User: The target is a BrnT family toxin from Actinomycetes: MGYEWAPSLLDKLAGIEAYEVRQVLEEKRPRLPRPAVGGDGVQVLTVWGRTRAGRRLIVVLRPTDNDLDWLIVGAREMTADQAAEYDRWEADRG

The starting nanobody, numbered sequentially along its chain, is: QVQLQESGGGLVQPGGSLRLSCAASGRTFNFFAASWFRQAPGKEREFVAVALFVPVPRFYADSVQGRFTVSRDDAKNTVYLQMNSLKPEDTAVYYCAIYGNRGSPKAAEYWGQGTQVTVSA

The two are predicted to dock like this:
Amino acid sequence: MGYEWAPSLLDKLAGIEAYEVRQVLEEKRPRLPRPAVGGDGVQVLTVWGRTRAGRRLIVVLRPTDNDLDWLIVGAREMTADQAAEYDRWEADRG
Amino acid sequence: QVQLQESGGGLVQPGGSLRLSCAASGRTFNFFAASWFRQAPGKEREFVAVALFVPVPRFYADSVQGRFTVSRDDAKNTVYLQMNSLKPEDTAVYYCAIYGNRGSPKAAEYWGQGTQVTVSA
């Protein structure tokens, strides 16, 4: 799978580094891909996961014209409620 | 109400292939995505594959990339998982889920009951 950065996104990632986003998307840790609808009504794929340091992020992907290539359009830390939901998912995996 | 029925599981030799089906029935509902998860006995449930349907991109777990393909037959309200080059480590109960267009990230999710896949010599 390939990933492209949305224009100017790296300038807008408040407190999140590009390498942290890549750690969620490309490293062999558990990930929870979740289809969703963005605030603009557009269908997206959210990827919930941890960085190497254990930081909980949600990365937002939009489709491209290529069926295996994704556009990275956002990344943020999980809120407290989202982190609790994600932690339950991690615990329920076993 | 949407009901999901998985099928196509079974016993297969290493290197073999299976095609799982997930048929949606009941109240008609426009869904925009489907996913597959799996869980082996004594192991963590894990993501396998997801498809968005418009446009048609796919996202796969690293362990199945290049071997598994998720697809859809809109006329039958059915999602498929084509599994090729199967390995013993693919042995698990496979679950499908479908997603309705109902906001983020708590879109309506409907889950099947699972179908067993066993890869053994």
């Amino acid at each position: 799978m390939g990933y492209e950065w949305a224009p100017s996104l790296l300038d807008k990632l408040a407190g999140i580094e590009a390498y942290e986003v890549r750690q969620v998307l490309e490293e062999k840790r558990p990930r929870l891909p979740r289809p969703a609808v963005g605030g603009d009504g557009v269908q997206v794929l959210t990827v919930w996961g941890r960085t190497r340091a254990g930081r909980r992020l949600i990365v937002v992907l939009r489709p491209t014209d290529n069926d295996l290539d994704w556009l990275i359009v956002g990344a943020r830390e999980m809120t407290a409620d989202q982190a609790a939901e994600y932690d339950r998912w991690e615990a329920d995996r076993g | 109400q949407v009901q999901l029925q998985e099928s196509g599981g079974g016993l297969v030799q290493p290197g073999g292939s299976l095609r799982l089906s997930c048929a949606a029935s009941g109240r008609t509902f426009n869904f925009f995505a489907a996913s597959w998860f799996r869980q082996a006995p004594g192991k963590e449930r894990e993501f396998v594959a997801v498809a968005l349907f418009v446009p048609v991109p796919r996202f796969y777990a690293d362990s199945v990339q290049g071997r598994f393909t998720v697809s859809r037959d809109d006329a039958k309200n059915t999602v498929y998982l084509q599994m090729n080059s199967l390995k013993p480590e693919d042995t698990a109960v496979y679950y499908c889920a479908i997603y309705g267009n109902r906001g983020s990230p708590k879109a309506a999710e409907y889950w099947g009951q699972g179908t067993q896949v066993t890869v053994s010599a």

Expert: Every structure and binding outcome here comes from computation, not experiment.

User: How do L52->V, R58->T and Y99->F together change affinity? In the binder's CDR2, L52 touches target P35, V44, P63 and W70, and R58 hydrogen-bonds through its backbone to target D67 and W70. In CDR3, Y99 rests on target P35.

Expert: They probably lower it sharply. The candidate has no reliable placement on the target. Valine may underfill a hydrophobic site, but the mutations can't be judged separately.

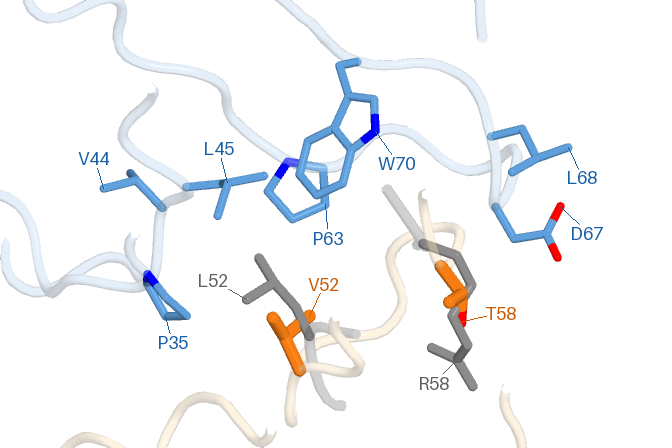
L52->V and R58->T on the earlier pose near target P35, P63, D67 and W70, with old side chains gray, new ones orange and target residues blue. Only one of the repeated predictions is pictured each time, with dashes for its possible hydrogen bonds; the description keeps to bonds found in a majority of the models.

User: Can I order F32->L without worrying about losing binding? This CDR1 ring lies against target P35, A36, V37 and Q43.

Expert: No, predicted binding drops, and the pose becomes uncertain. Leucine is hydrophobic too, so the ring's size or flat face probably matters.

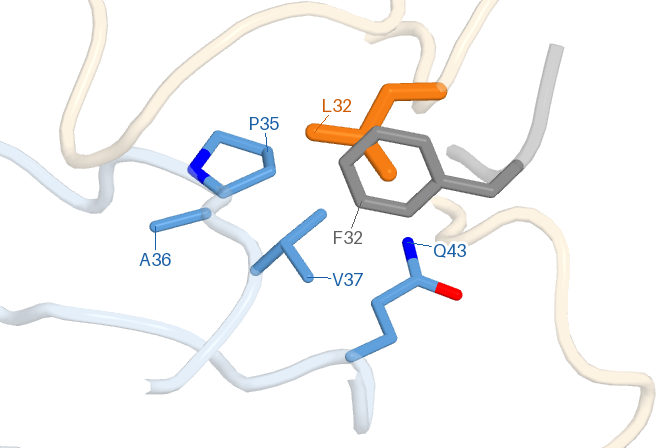
F32->L beside target P35, A36, V37 and Q43.

User: Comment on whether F32->T, at that same patch, favours or disfavours binding.

Expert: It is predicted to disfavour binding, with no dependable pose. Small, partly polar threonine likely covers too little of this mostly nonpolar surface.

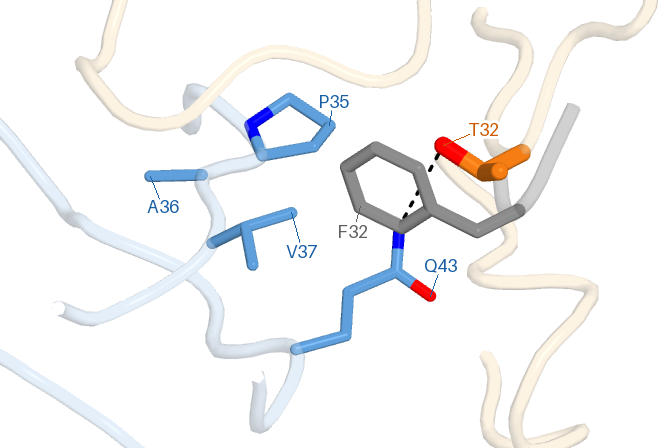
F32->T beside target P35, A36, V37 and Q43.

User: What do V50->N, P57->S and Y99->I do to affinity? In CDR2, V50 touches target P35 and L45, and P57 touches target P63 and W70. Y99 meets target P35.

Expert: They probably reduce it greatly, leaving the docking unresolved. Burying a polar amide at 50 or losing the ring at 99 could each be costly.

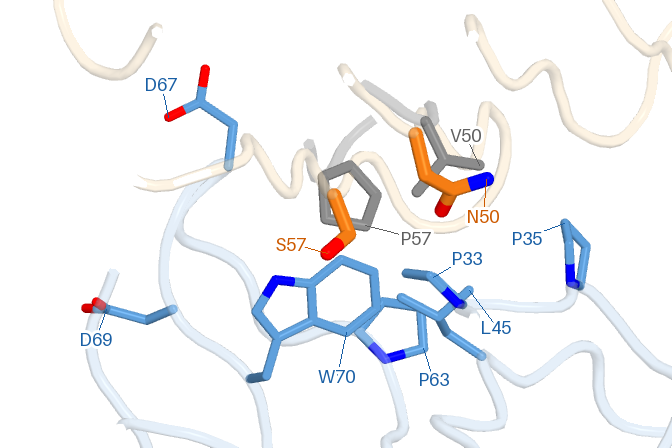
V50->N and P57->S on the earlier pose near target P35, L45, P63 and W70.

User: Is it safe to order V50->Y with V54->Y? V50 sits against target P35 and L45, while V54, also in CDR2, only grazes target Q43.

Expert: No, binding likely falls steeply. No trustworthy pose emerges. Tyrosine may be too bulky at 50, though the mutation at 54 could also be responsible.

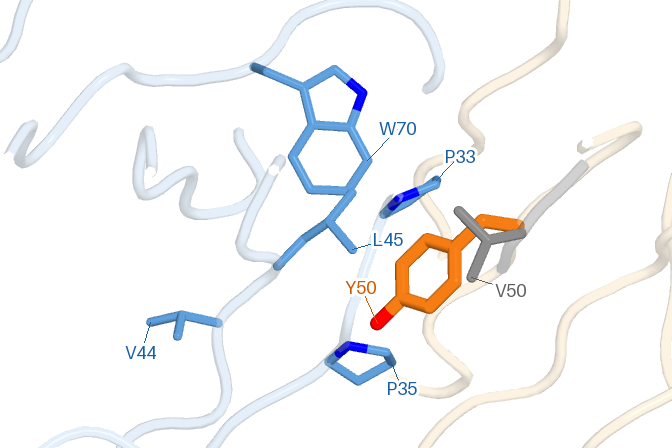
V50->Y near target P33, P35, L45 and W70.

User: Does Y99->S alone, replacing the ring on target P35, favour binding or disfavour it?

Expert: It strongly disfavours predicted binding, and the candidate finds no clear placement. Aromatic rings stack well on proline, so tyrosine probably supplies packing that serine cannot. It may also support the shape of CDR3.

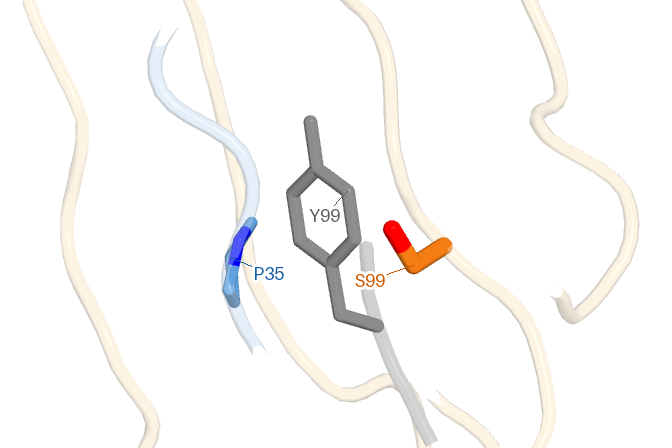
Y99->S beside target P35.

User: How do L52->I and Y99->D change affinity? Both original residues touch target P35, and L52 also reaches target V44, P63 and W70.

Expert: They probably lower it a great deal, with no credible pose. Aspartate removes the ring and puts a charge by a nonpolar residue, which could suffice, so isoleucine's effect is unknown.

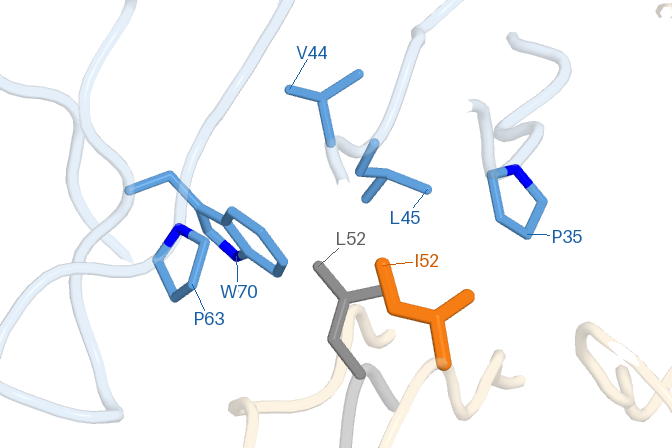
L52->I among target P35, V44, L45, P63 and W70.

User: Can I order V50->I, Y99->H and P105->T without losing binding? V50 and Y99 both meet target P35, and P105 in CDR3 brushes target A36.

Expert: No, a large drop is expected, and the pose is again unsettled. Packing around target P35 may be sensitive even to modest changes, or CDR3 may need its proline.

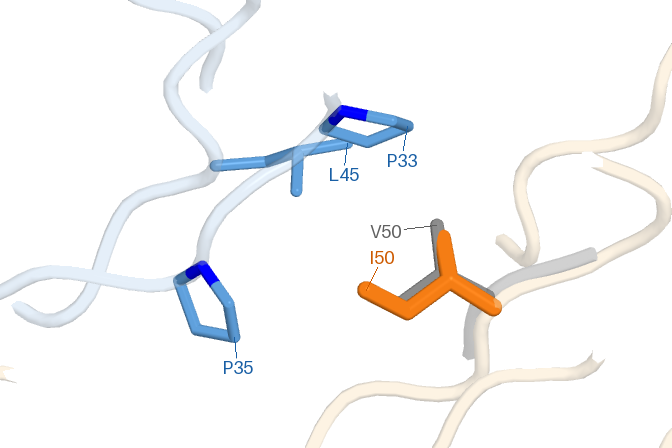
V50->I near target P33, P35 and L45.

User: Comment on L52->W, P57->K and R58->K together. L52 and P57 share target P63 and W70, and R58 makes backbone hydrogen bonds with target D67 and W70.

Expert: They favour predicted binding, making this the best design so far. W52 spreads across target Q43, V44, L45, P63 and W70. K57 keeps proline's contacts and hydrogen-bonds to the backbone of target T64 and N66, while K58 loses the old bonds and only skims target M1. Binder N101 and A107 also gain contacts. The broader ring and new bonds plausibly outweigh the losses, but no single mutation can be credited.

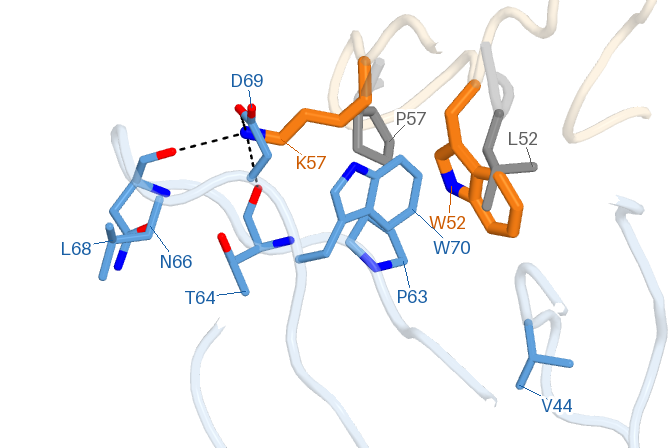
L52->W and P57->K near target V44, P63, T64, N66 and W70.

User: Building on that design, how do F59->L, N101->D and K106->R change affinity? F59 in CDR2 touches target M1, R31, P33 and L45. In CDR3, N101 touches target V37 and Q43 and hydrogen-bonds to the target G41 backbone, while K106 grazes target V37.

Expert: They probably lower it. The pose shifts, L59 touches only target M1 and W70, D101 has no stable contact, and R106 lies near target R34. Reduced packing, a lost hydrogen bond and repulsion between positive charges may all contribute.

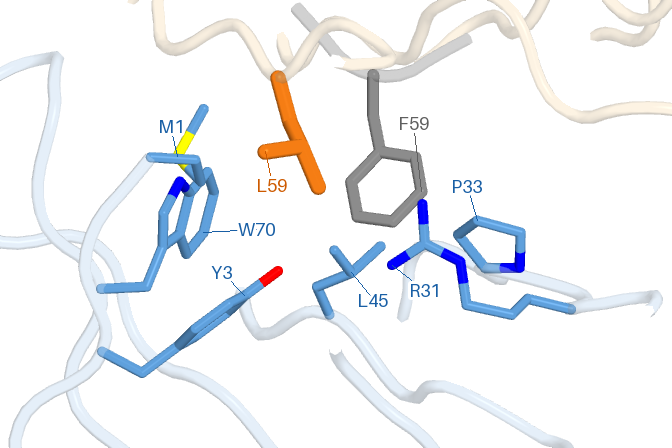
F59->L near target M1, R31, P33, L45 and W70.

User: Can I safely order F32->N? In the best design so far, F32 covers target P35, V37 and Q43.

Expert: No, binding likely drops. N32 makes only glancing contact with target Q43, and binder W52 and P55 lose target P63. A small amide seems unable to replace the ring's nonpolar surface.

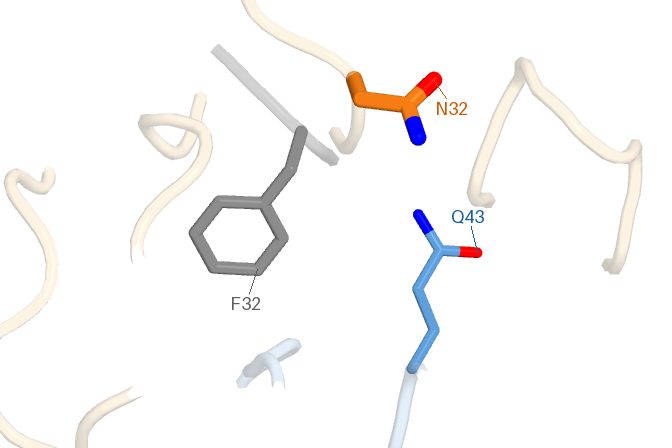
F32->N near target Q43, with the old binder laid onto the new pose.

User: Do F32->D and Y99->G favour or disfavour binding? Both replace rings that contact target P35.

Expert: They heavily disfavour it in the prediction, and no convincing pose remains. Removing both rings probably leaves that proline poorly covered.

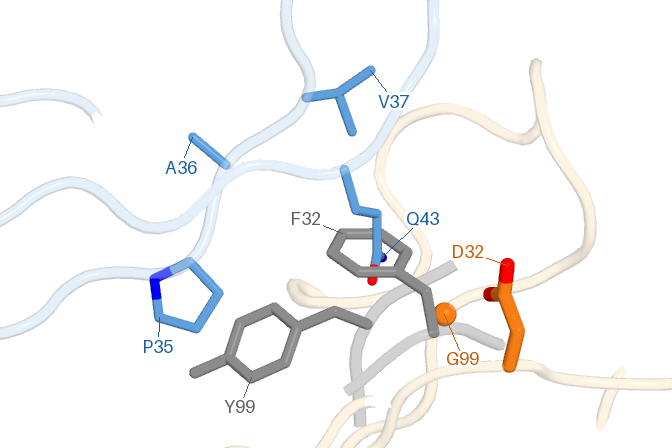
F32->D and Y99->G near target P35, A36, V37 and Q43.

User: How does affinity respond to F32->D with K57->R? F32 covers the target P35 patch, while K57 touches target P63 and W70 and bonds to the backbone of target T64 and N66.

Expert: It probably falls. D32 has no lasting contact. R57 keeps target P63 and forms a salt bridge with target D67, but loses the bonds to the backbone. The missing ring at 32 could explain the drop, so arginine's own effect is unclear.

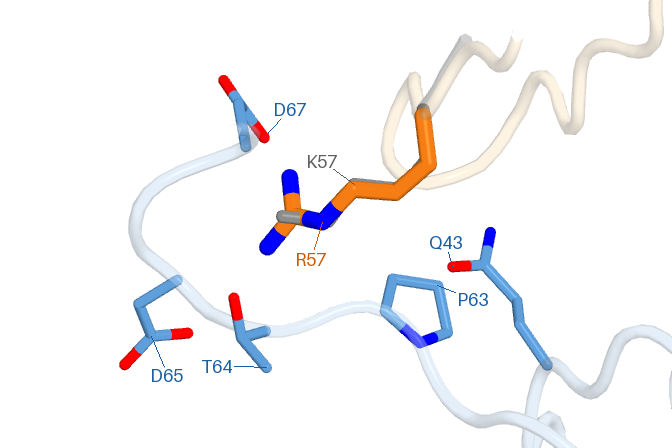
K57->R near target P63, T64 and D67, with the old binder laid onto the new pose.

User: Can I order K57->Y with N101->V without worry? K57 bonds to the target backbone at T64 and N66, and N101 at G41.

Expert: No, weaker binding is expected. The pose moves, Y57 keeps only target P63, and V101 makes no consistent contact. Losing hydrogen bonds to the target backbone at both sites is a likely cause.

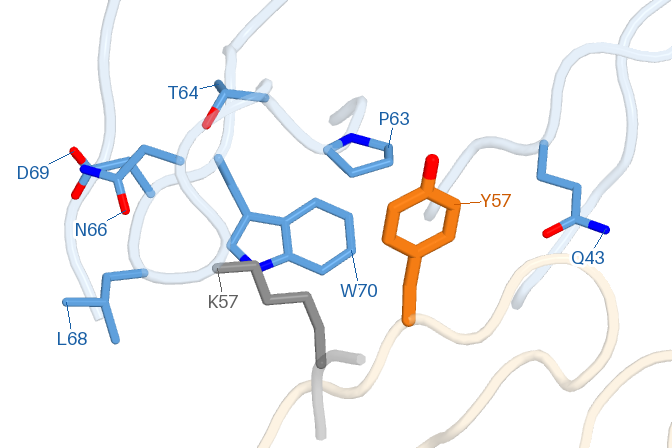
K57->Y near target P63, T64, N66 and W70.

User: Comment on F32->G, at the ring touching target P35, V37 and Q43.

Expert: It is predicted to disfavour binding severely, with no reliable docking. Glycine offers no side chain for packing and may also loosen CDR1.

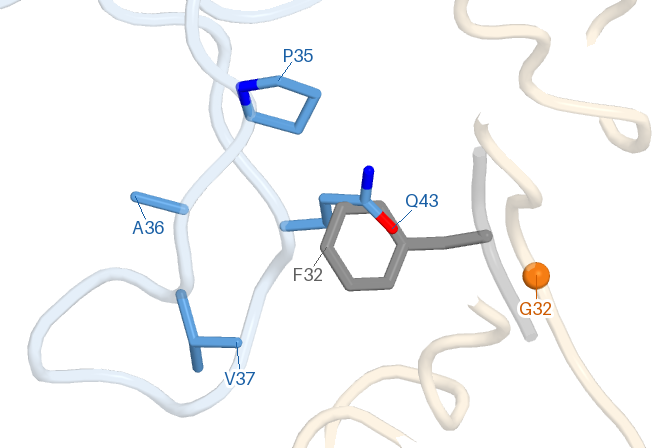
F32->G beside target P35, A36, V37 and Q43.

User: How does K57->N change affinity? The lysine lies against target P63 and W70 and bonds to the backbone of target T64 and N66.

Expert: It probably raises it greatly, and this becomes the best design so far. N57 keeps those contacts, touches target D67, and adds hydrogen bonds to target W70 and the target D69 backbone. Next door, binder K58 gains backbone bonds with target D67 and W70, plus a salt bridge to D67. The short amide, both a donor and an acceptor, seems to fit this target loop and let its neighbour settle closer.

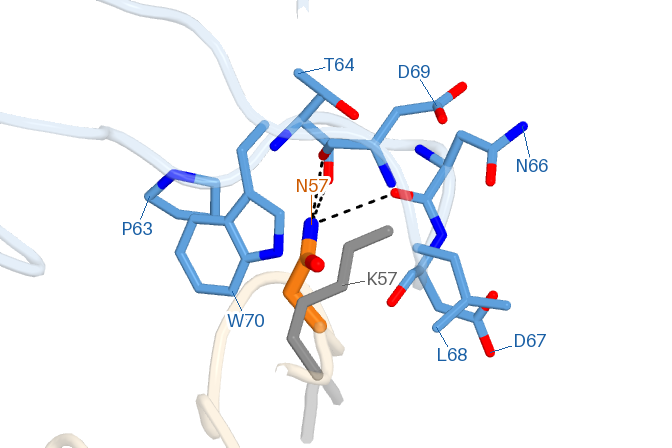
K57->N near target P63, T64, N66, D67, D69 and W70.

User: With N57 in place, can I order K58->R and A107->V without losing binding? K58 has those bonds to target D67 and W70, and A107 in CDR3 touches target A36.

Expert: Yes, predicted binding improves, and both mutations are kept. R58 retains the salt bridge and hydrogen bonds to both residues, and also lies against target D67. V107 still touches target A36, and binder N57 adds a bond to the target L68 backbone. Either larger side chain might fit more snugly, but their effects aren't separated.

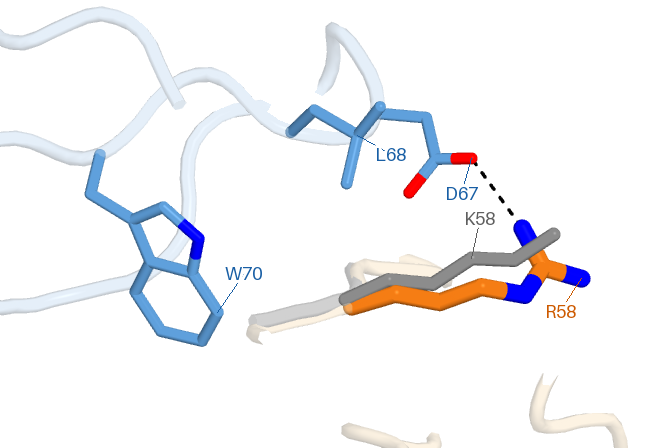
K58->R near target D67, L68 and W70.

User: Which design is best overall?

Expert: That last candidate, which is predicted to bind far better than the start and has a confidently modelled interface. It carries L52->W, P57->N and A107->V, with the original arginine restored at 58: QVQLQESGGGLVQPGGSLRLSCAASGRTFNFFAASWFRQAPGKEREFVAVAWFVPVNRFYADSVQGRFTVSRDDAKNTVYLQMNSLKPEDTAVYYCAIYGNRGSPKVAEYWGQGTQVTVSA

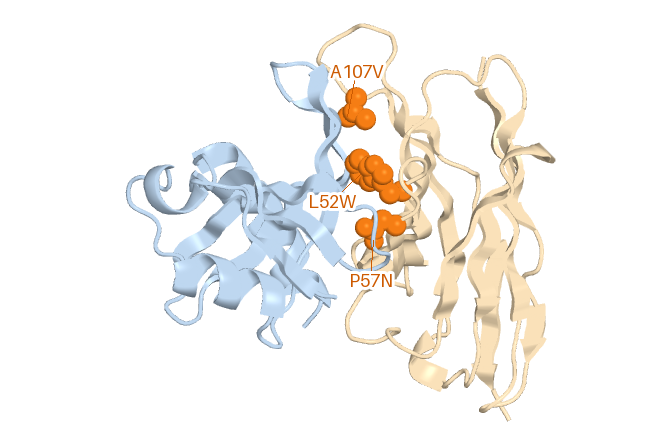
The final complex, with the target pale blue, the binder pale orange and side chains that differ from the start as orange spheres.

User: What does this target want from a binder?

Expert: The predictions favour aromatic cover around target P35, from binder F32 and Y99. Every candidate replacing either fares worse, and single mutations show that each matters. They also favour a short amide at binder 57, hydrogen-bonding to the target stretch from T64 to W70, the clearest gain from one mutation.

With less certainty, since these positions change only in combinations, they favour tryptophan at binder 52 over target V44, L45, P63 and W70, and phenylalanine at 59 against target P33 and L45. The same goes for arginine at 58 beside target D67, asparagine at 101 for the target G41 backbone, and valine at 50 and 107.

They argue against smaller or polar replacements for the rings at 32 and 99 and, more tentatively, against giving up hydrogen bonds to the target backbone or placing positive charge close to target R34.